The target is a bacterial type II toxin-antitoxin system RelE/ParE family toxin.

Target sequence: MNFGVRTTPEADAQVRAIDGWWRQHRTAAPALFFDELEAAFSLISHAPDLGHSYRRSPIAGTRRVLLPRTRYHVYYVPLDGVVVVLAVWYAKRGNGPPLRLL

Starting minibinder: KKNYKIIKSSGVTLKELEKAGFEFLKEFYKDGGKFIFNDEDEDDDDDDKNDKYWTLSDVAFMFAYWYHFKYGVDVFSKLEDAKEFMRDIIKEYQ

Modelled complex:
């Protein structure tokens, strides 16, 4: 069954900021981040249980996947036929992102 | 006996899946990929470690990601099944 994918306002803002940065500073492959993100969204919409459990989240059931080339994590939670994307966060930032459903 | 389940409606045979697994690993290592067998849970969030090496969970997701785009079908519905498959294939590859 194919889940819908929805971003929180925070995740949407993070996606826009990262995509803007990539297009501006990685001119050899300006769409790489967005293309990887869209591919990951497609995969988790079909198989939401493929992400690694992220137990540090205050939200039960939070999972995380790695975008292979750009090295961002996509944090999400599957809820009643919808995958809610909570954050998109560079893997080397030390602490994980703040996570809220909103 | 296999300790993982695949999506039966995918139509993928075990032989096809194993061949794809070896193909994936060949390209993964050709591109300089390195991994750690230790499956760290989400509480072990070592970003320097993640930047240098892939965990089994990472590699399992990368294979599912790669298969989805290369062949247009989804093979695993759960991470644990993908991890068990990748564990077997990595062991046989070496």
């Amino acid at each position: 069954m194919n889940f819908g994918v929805r971003t929180t306002p925070e995740a949407d803002a993070q996606v826009r900021a990262i995509d803007g940065w990539w297009r501006q500073h990685r001119t050899a492959a300006p769409a790489l981040f967005f293309d990887e993100l869209e591919a990951a969204f497609s995969l988790i919409s079909h198989a939401p249980d493929l992400g690694h459990s992220y137990r540090r989240s205050p939200i039960a059931g939070t999972r995380r996947v790695l975008l292979p080339r750009t090295r961002y994590h996509v944090y999400y939670v599957p809820l009643d036929g919808v995958v809610v994307v909570l954050a998109v966060w560079y893997a080397k930032r030390g602490n994980g992102p703040p996570l809220r459903l909103l | 006996k296999k300790n993982y389940k695949i999506i039966k409606s995918s139509g993928v045979t075990l032989k096809e899946l194993e061949k794809a697994g070896f193909e994936f690993l060949k390209e993964f290592y050709k591109d300089g990929g390195k991994f750690i067998f230790n499956d760290e849970d989400e509480d072990d969030d070592d970003d320097d470690k993640n930047d240098k090496y892939w965990t089994l969970s990472d590699v399992a997701f990368m294979f599912a990601y790669w298969y989805h785009f290369k062949y247009g079908v989804d093979v695993f519905s759960k991470l644990e099944d993908a991890k068990e498959f990748m564990r077997d294939i990595i062991k046989e590859y070496q």

Every structure and outcome here is a computed prediction, not a measurement.

Binder D47, in helix 2, rests against target A91 and K92. If the starting design acquires D47->Y, which way does binding move?

Prediction: Probably nowhere, and the starting design remains the incumbent. Y47 finds no steady partner, and binder D51 loses its salt bridge to target R71. Neither that bridge nor the aspartate's packing appears essential.

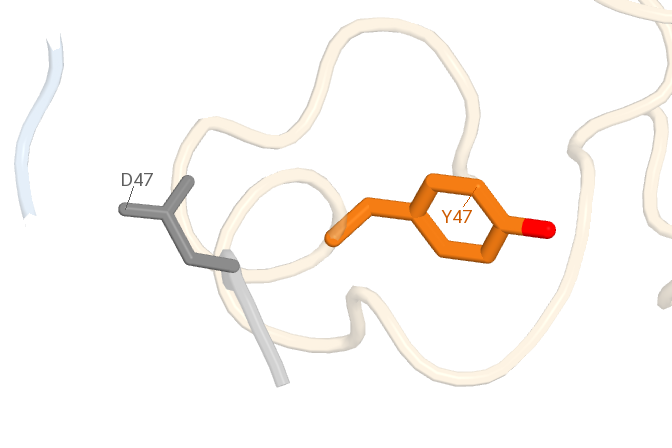
D47->Y, with the old side chain gray and the new one orange; target residues, blue in other close-ups, are too distant to be drawn. Throughout, dashed lines are the polar contacts of just the one model drawn; the discussion ignores those that don't recur across predictions.

Binder Y65, in helix 3, touches target A39. Would a design with Y65->L lose grip?

Prediction: No, its grip tightens, and it becomes the incumbent. L65 keeps target A39 and adds A40, L43 and P68, while binder D51 settles against target R71. Leucine probably fits this nonpolar patch better than a long, rigid ring with a polar tip.

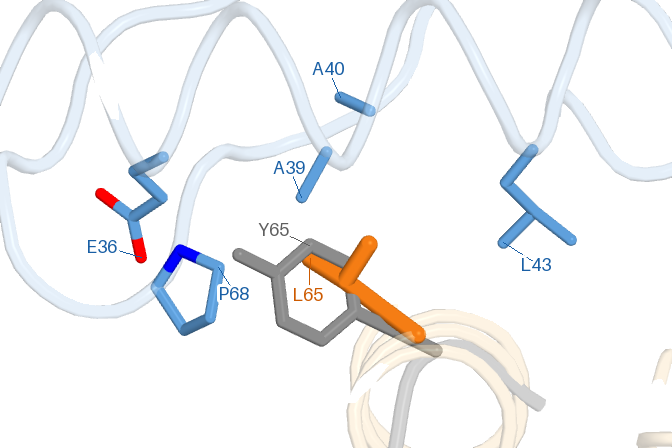
Y65->L among target E36, A39, A40, L43 and P68.

Binder D45 forms salt bridges with target R56 and R64, and binder D74 hydrogen-bonds to target H46. How do D45->Y and D74->N affect the bound state?

Prediction: It is essentially unaltered, so the incumbent stays. Y45 makes no lasting contact, while N74 lies against target L43 and H46. The salt bridges may be worth little, as is common near water, or the substitutions may offset each other.

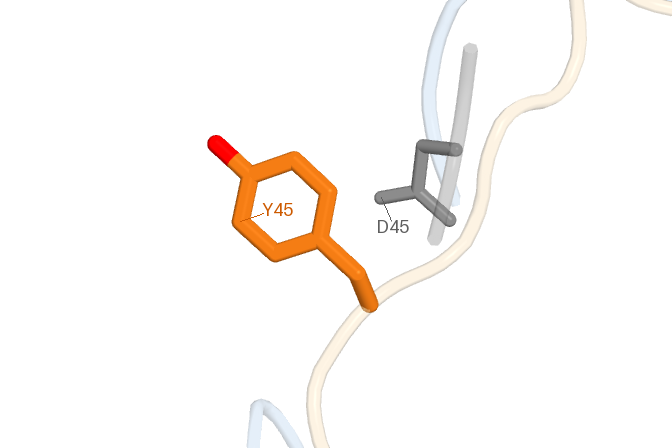
D45->Y, with no target residue near enough to be drawn.

Binder H68, in helix 3, leans on target S42. Suppose the incumbent acquires H68->W: where does binding go?

Prediction: Most likely it stays flat, and the substitution is dropped. W68 covers target A39, S42 and L43, but binder D51 stops packing against target R71. Covering more surface at this position seems to bring no net benefit.

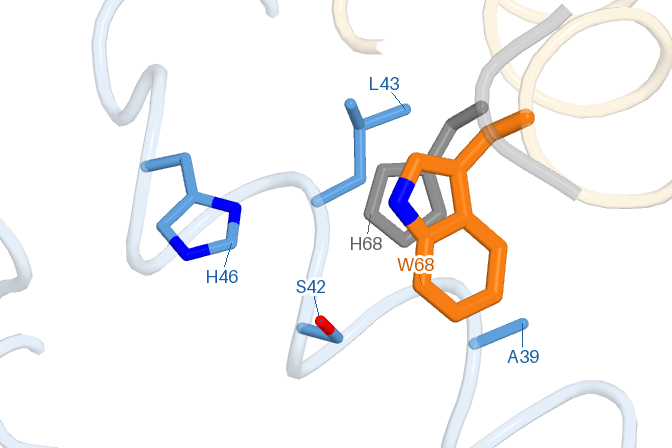
H68->W beside target A39, S42, L43 and H46.

Binder loop residue D43 touches target Y54 and hydrogen-bonds with R55 and R56, while binder D46 has no steady partner. Would D43->A with D46->T loosen the grip?

Prediction: No, the grip stays about the same, and the incumbent stands. A43 only grazes target R55 and R64, T46 grazes R64, and binder D45 loses its bridge to target R56. This acidic stretch apparently tolerates losing some polar contacts.

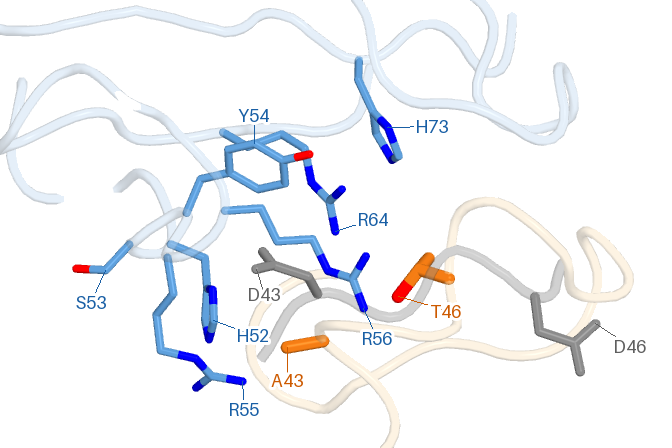
D43->A and D46->T near target Y54, R55, R56 and R64.

Binder L65 sits among target A39, A40, L43 and P68. What does L65->F do to the bound state?

Prediction: It is destabilised, so leucine stays. F65 keeps those neighbours and also reaches target E36, while binder D51 loses its backbone hydrogen bond and packing with target R71. Phenylalanine and tyrosine both trail leucine, which suggests that the ring's shape, and not just a hydroxyl, is the difficulty.

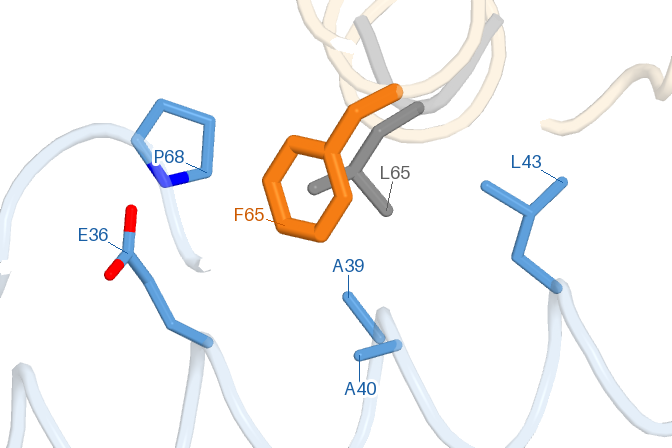
L65->F among target E36, A39, A40, L43 and P68.

Take the same leucine on the same nonpolar patch. In which direction does L65->V move binding?

Prediction: Sharply downward, most likely, and the incumbent stays. No reliable bound arrangement emerges, so there are no new contacts to interpret. Valine may be too short to fill the patch, and its branching next to the backbone suits a helix less well.

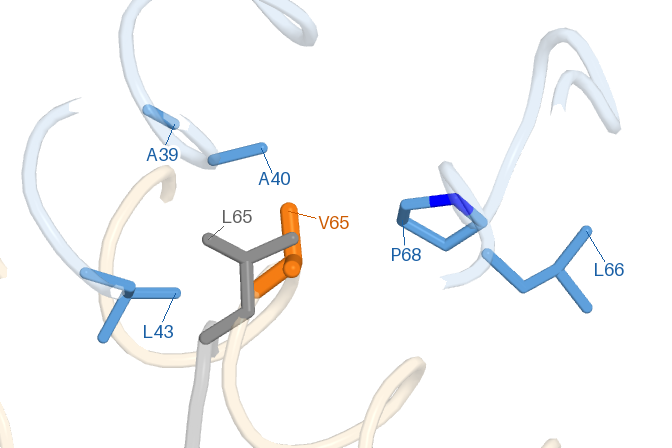
L65->V with target A39, A40, L43, L66 and P68.

Binder loop residue N50 has no steady contact, whereas F61, in helix 3, nestles against target L43, L50 and V65. Would a design with N50->S and F61->Y lose its hold?

Prediction: Yes, its hold loosens greatly, and it is set aside. The binder cannot be placed with confidence. Burying a hydroxyl among nonpolar side chains is a plausible cause, although a contribution from N50->S cannot be excluded.

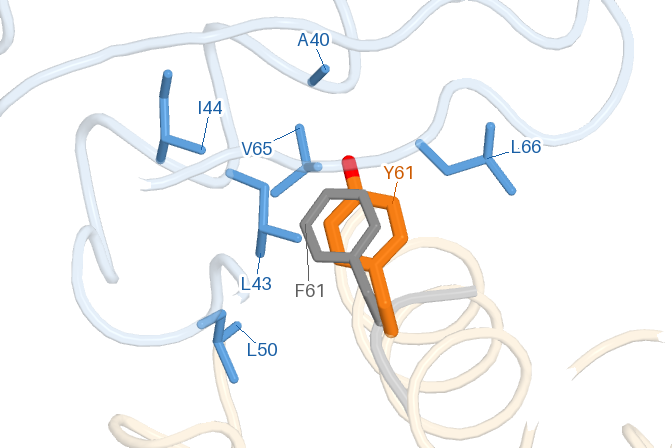
F61->Y with target L43, I44, L50 and V65.

Return to binder H68, resting on target S42. How would you describe the effect of H68->Q on the bound state?

Prediction: The complex is destabilised, and histidine stays. Q68 touches target L43 instead, and binder D43 loses a backbone hydrogen bond to target R56. Since tryptophan is tolerated, this site may prefer a flat ring to a flexible amide.

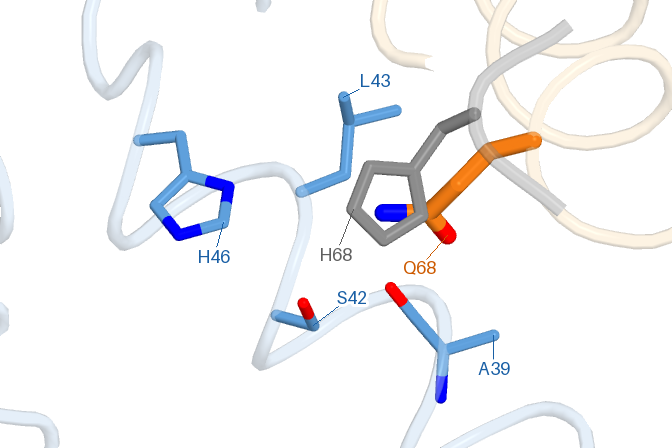
H68->Q beside target A39, S42, L43 and H46.

Binder L65 contacts target A39, A40, L43 and P68, while binder A82, in helix 4, just brushes target L50. Where does binding head with L65->Y and A82->Y?

Prediction: Steeply downward, in all likelihood, and neither is kept. The design has no dependable placement on the target. L65->Y alone merely restores the starting design, a smaller step back, so A82->Y probably adds harm by crowding the space near target L50.

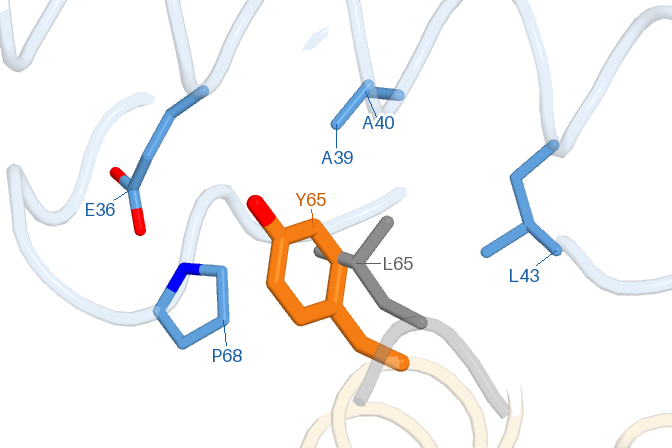
L65->Y among target E36, A39, A40, L43 and P68.

Binder D48, in helix 2, has no steady partner. Binder L79, in helix 4, lies against target L50 and H52 and shares a backbone hydrogen bond with D49. Would D48->W with L79->M cost grip?

Prediction: Yes, the grip loosens, and the incumbent stays. W48 reaches target A91 and K92, but M79 retains only L50, and binder D45 loses its bridge to target R64. The losses at position 79 may outweigh the new packing, though neither substitution is tested alone.

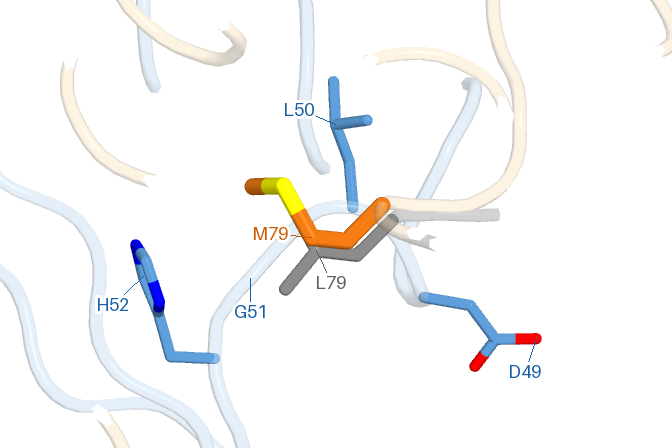
L79->M beside target D49, L50, G51 and H52.

Binder loop residue D44 grazes target R64, and binder D48 still lacks a partner. What is the impact of D44->N and D48->Y on the bound state?

Prediction: It is greatly stabilised, and this design becomes the incumbent. N44 makes a backbone hydrogen bond to target R64, and Y48 lies against target H73 and A91. Binder D45, K49 and Y53 gain contacts with target Y54, G94 and R71 respectively, while binder D51 releases R71. Removing two charges from a crowded acidic run may help it settle while the ring adds packing, but the credit belongs to the pair.

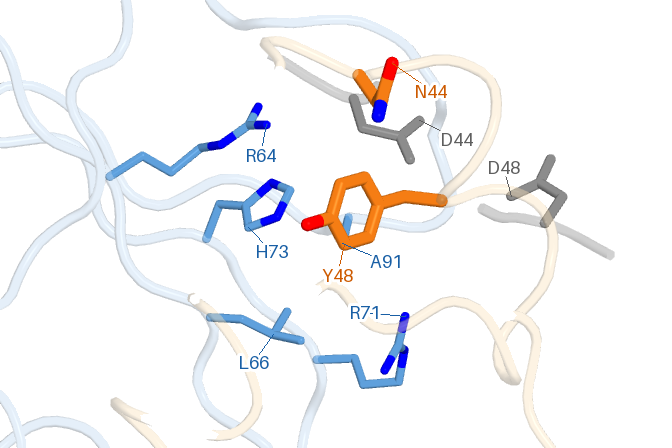
D44->N and D48->Y with target R64, L66, R71, H73 and A91.

Binder F61 now contacts target L43, I44, L50 and V65, and binder L79 still holds target D49, L50 and H52. If the incumbent acquires F61->I and L79->V, which way does binding move?

Prediction: Far downward, most likely, so both are dropped. The binder shifts, and I61 touches target G51, H52 and V65, giving up L43, I44 and L50. V79 preserves leucine's contacts, which makes the missing ring at position 61 the likelier cause.

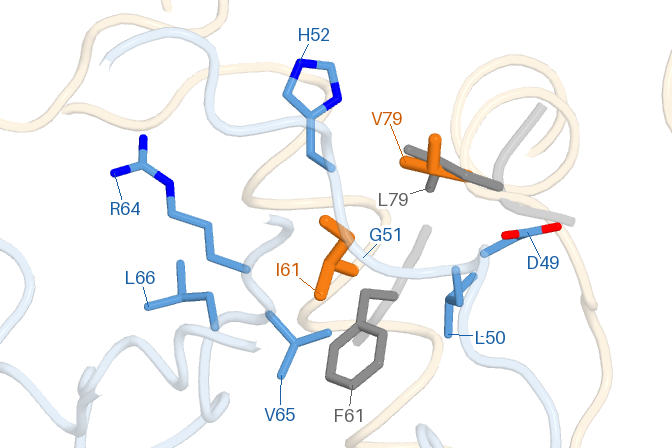
F61->I and L79->V with target D49, L50, G51, H52 and V65.

Binder D58, in helix 3, sits against target L66. Would a D58->W design hold the target less firmly?

Prediction: Yes, much less firmly, and aspartate stays. No trustworthy bound arrangement is found. A nonpolar neighbour does not guarantee room for tryptophan, which may keep helix 3 from seating.

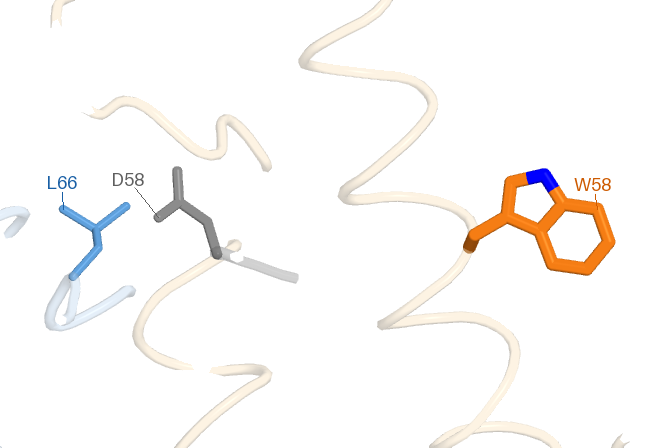
D58->W beside target L66, with the variant laid onto the earlier design's pose.

Binder loop residue F76 lightly touches target A47 and L50, near binder L79 on target D49, L50 and H52. How does the bound state respond to F76->W and L79->F?

Prediction: It is strongly destabilised, and the incumbent stands. W76 only skims target H46 and A47, and F79 keeps D49 and L50 but loses H52. Binder D43 also loses contacts with target H52 and R55. Despite some new contacts elsewhere, the larger side chains seem to disturb the fit along this target loop.

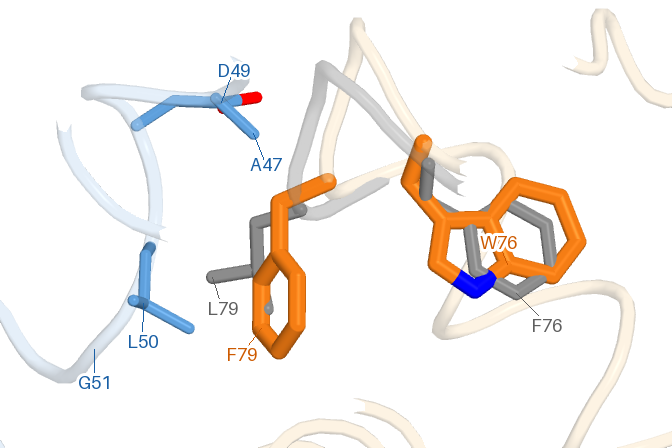
F76->W and L79->F near target A47, D49, L50 and G51.

Binder K49, in helix 2, touches target G94, and binder L79 lies on target L50 and H52. Would K49->I with L79->K weaken the grip?

Prediction: Yes, severely, and neither is carried forward. The binder shifts, with I49 meeting target L66, H73 and A91. K79 hydrogen-bonds to the backbone of target G51, but loses H52 and approaches the positive R63. Charge repulsion is a reasonable suspect, though K49->I may share the blame.

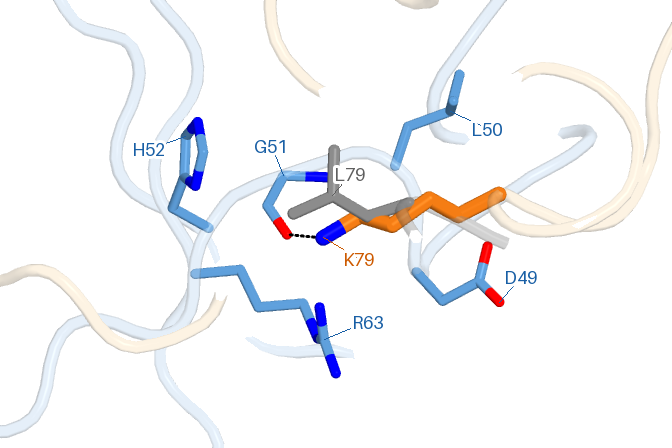
L79->K with target D49, L50, G51, H52 and R63.

Binder N3 makes no steady contact, while Y53, in strand 2, forms a backbone hydrogen bond to target R71. Given N3->K and Y53->I, where does binding go?

Prediction: Probably downward, and the incumbent stays. K3 is likewise unengaged, while I53 loses the hydrogen bond and only brushes target R71. Binder K49 leaves target G94, although binder D51 regains its bridge to R71. The new side chain at position 53 may be displacing the backbone.

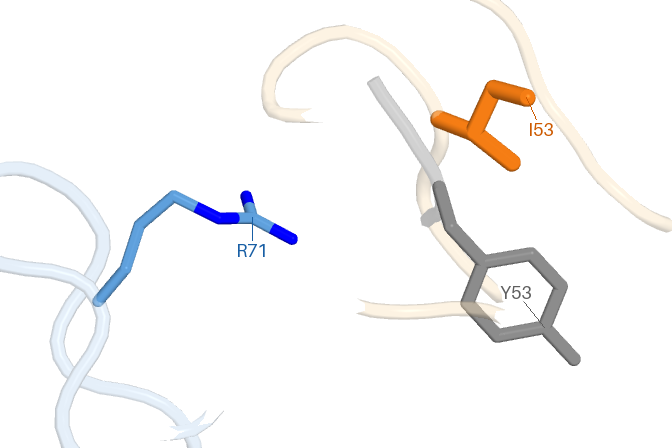
Y53->I beside target R71.

Binder K78, in the loop before helix 4, skims target D49 and L50. What does K78->P mean for the bound state?

Prediction: It is destabilised, and lysine stays. P78 and binder S77 both engage target D49, but binder H68 loses its hydrogen bond to target S42. The contacts do not clearly explain the result; proline may constrain the loop unfavourably.

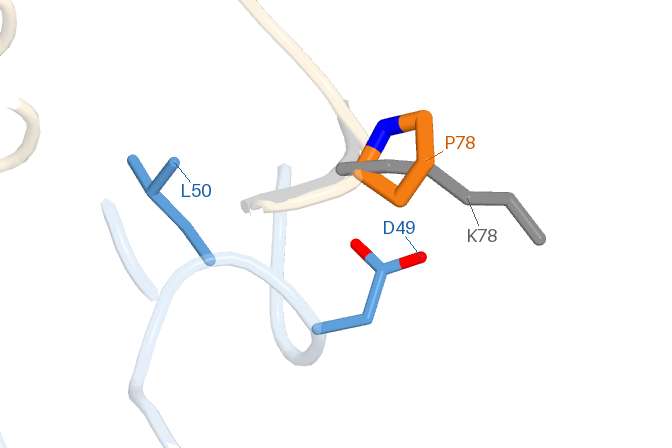
K78->P beside target D49 and L50.

The best design overall carries D44->N, D48->Y and Y65->L, and is predicted to bind far better than the start.

Final sequence: KKNYKIIKSSGVTLKELEKAGFEFLKEFYKDGGKFIFNDEDEDNDDDYKNDKYWTLSDVAFMFALWYHFKYGVDVFSKLEDAKEFMRDIIKEYQ

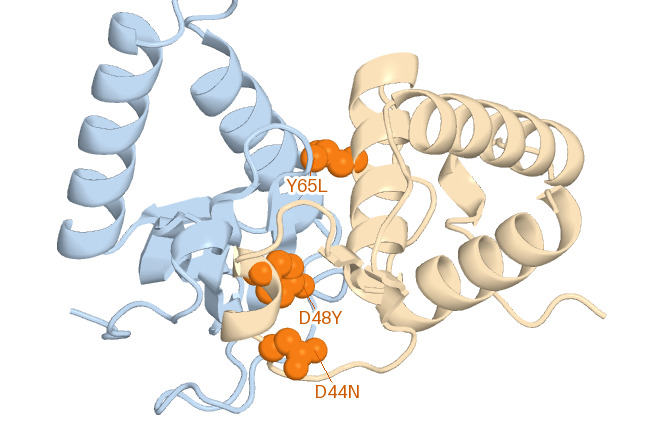
The final complex, with the target pale blue, the binder pale orange and the substituted side chains N44, Y48 and L65 as orange spheres.

What, then, does this target want from a binder? The predictions favour a closely fitted nonpolar face on helix 3, with phenylalanine at 61 against target L43, I44, L50 and V65, and leucine at 65 against target A39, L43 and P68. Nearby, a ring at 68 fares better than glutamine. They also favour leucine at 79, on target L50 and H52 with its backbone bonded to D49, although every replacement there comes with a second substitution.

Along the binder's acidic stretch, the predictions favour neutral asparagine at 44 paired with tyrosine at 48, which engage target R64, H73 and A91. The backbone bond from binder Y53 to target R71 appears worth keeping, while individual salt bridges seem more dispensable. The things to avoid are an aromatic ring or valine at 65, tryptophan at 58 and proline at 78. With less certainty, because they come in paired substitutions, the same goes for tyrosine or isoleucine at 61, extra bulk at 76, 79 or 82, and a positive charge near target R63.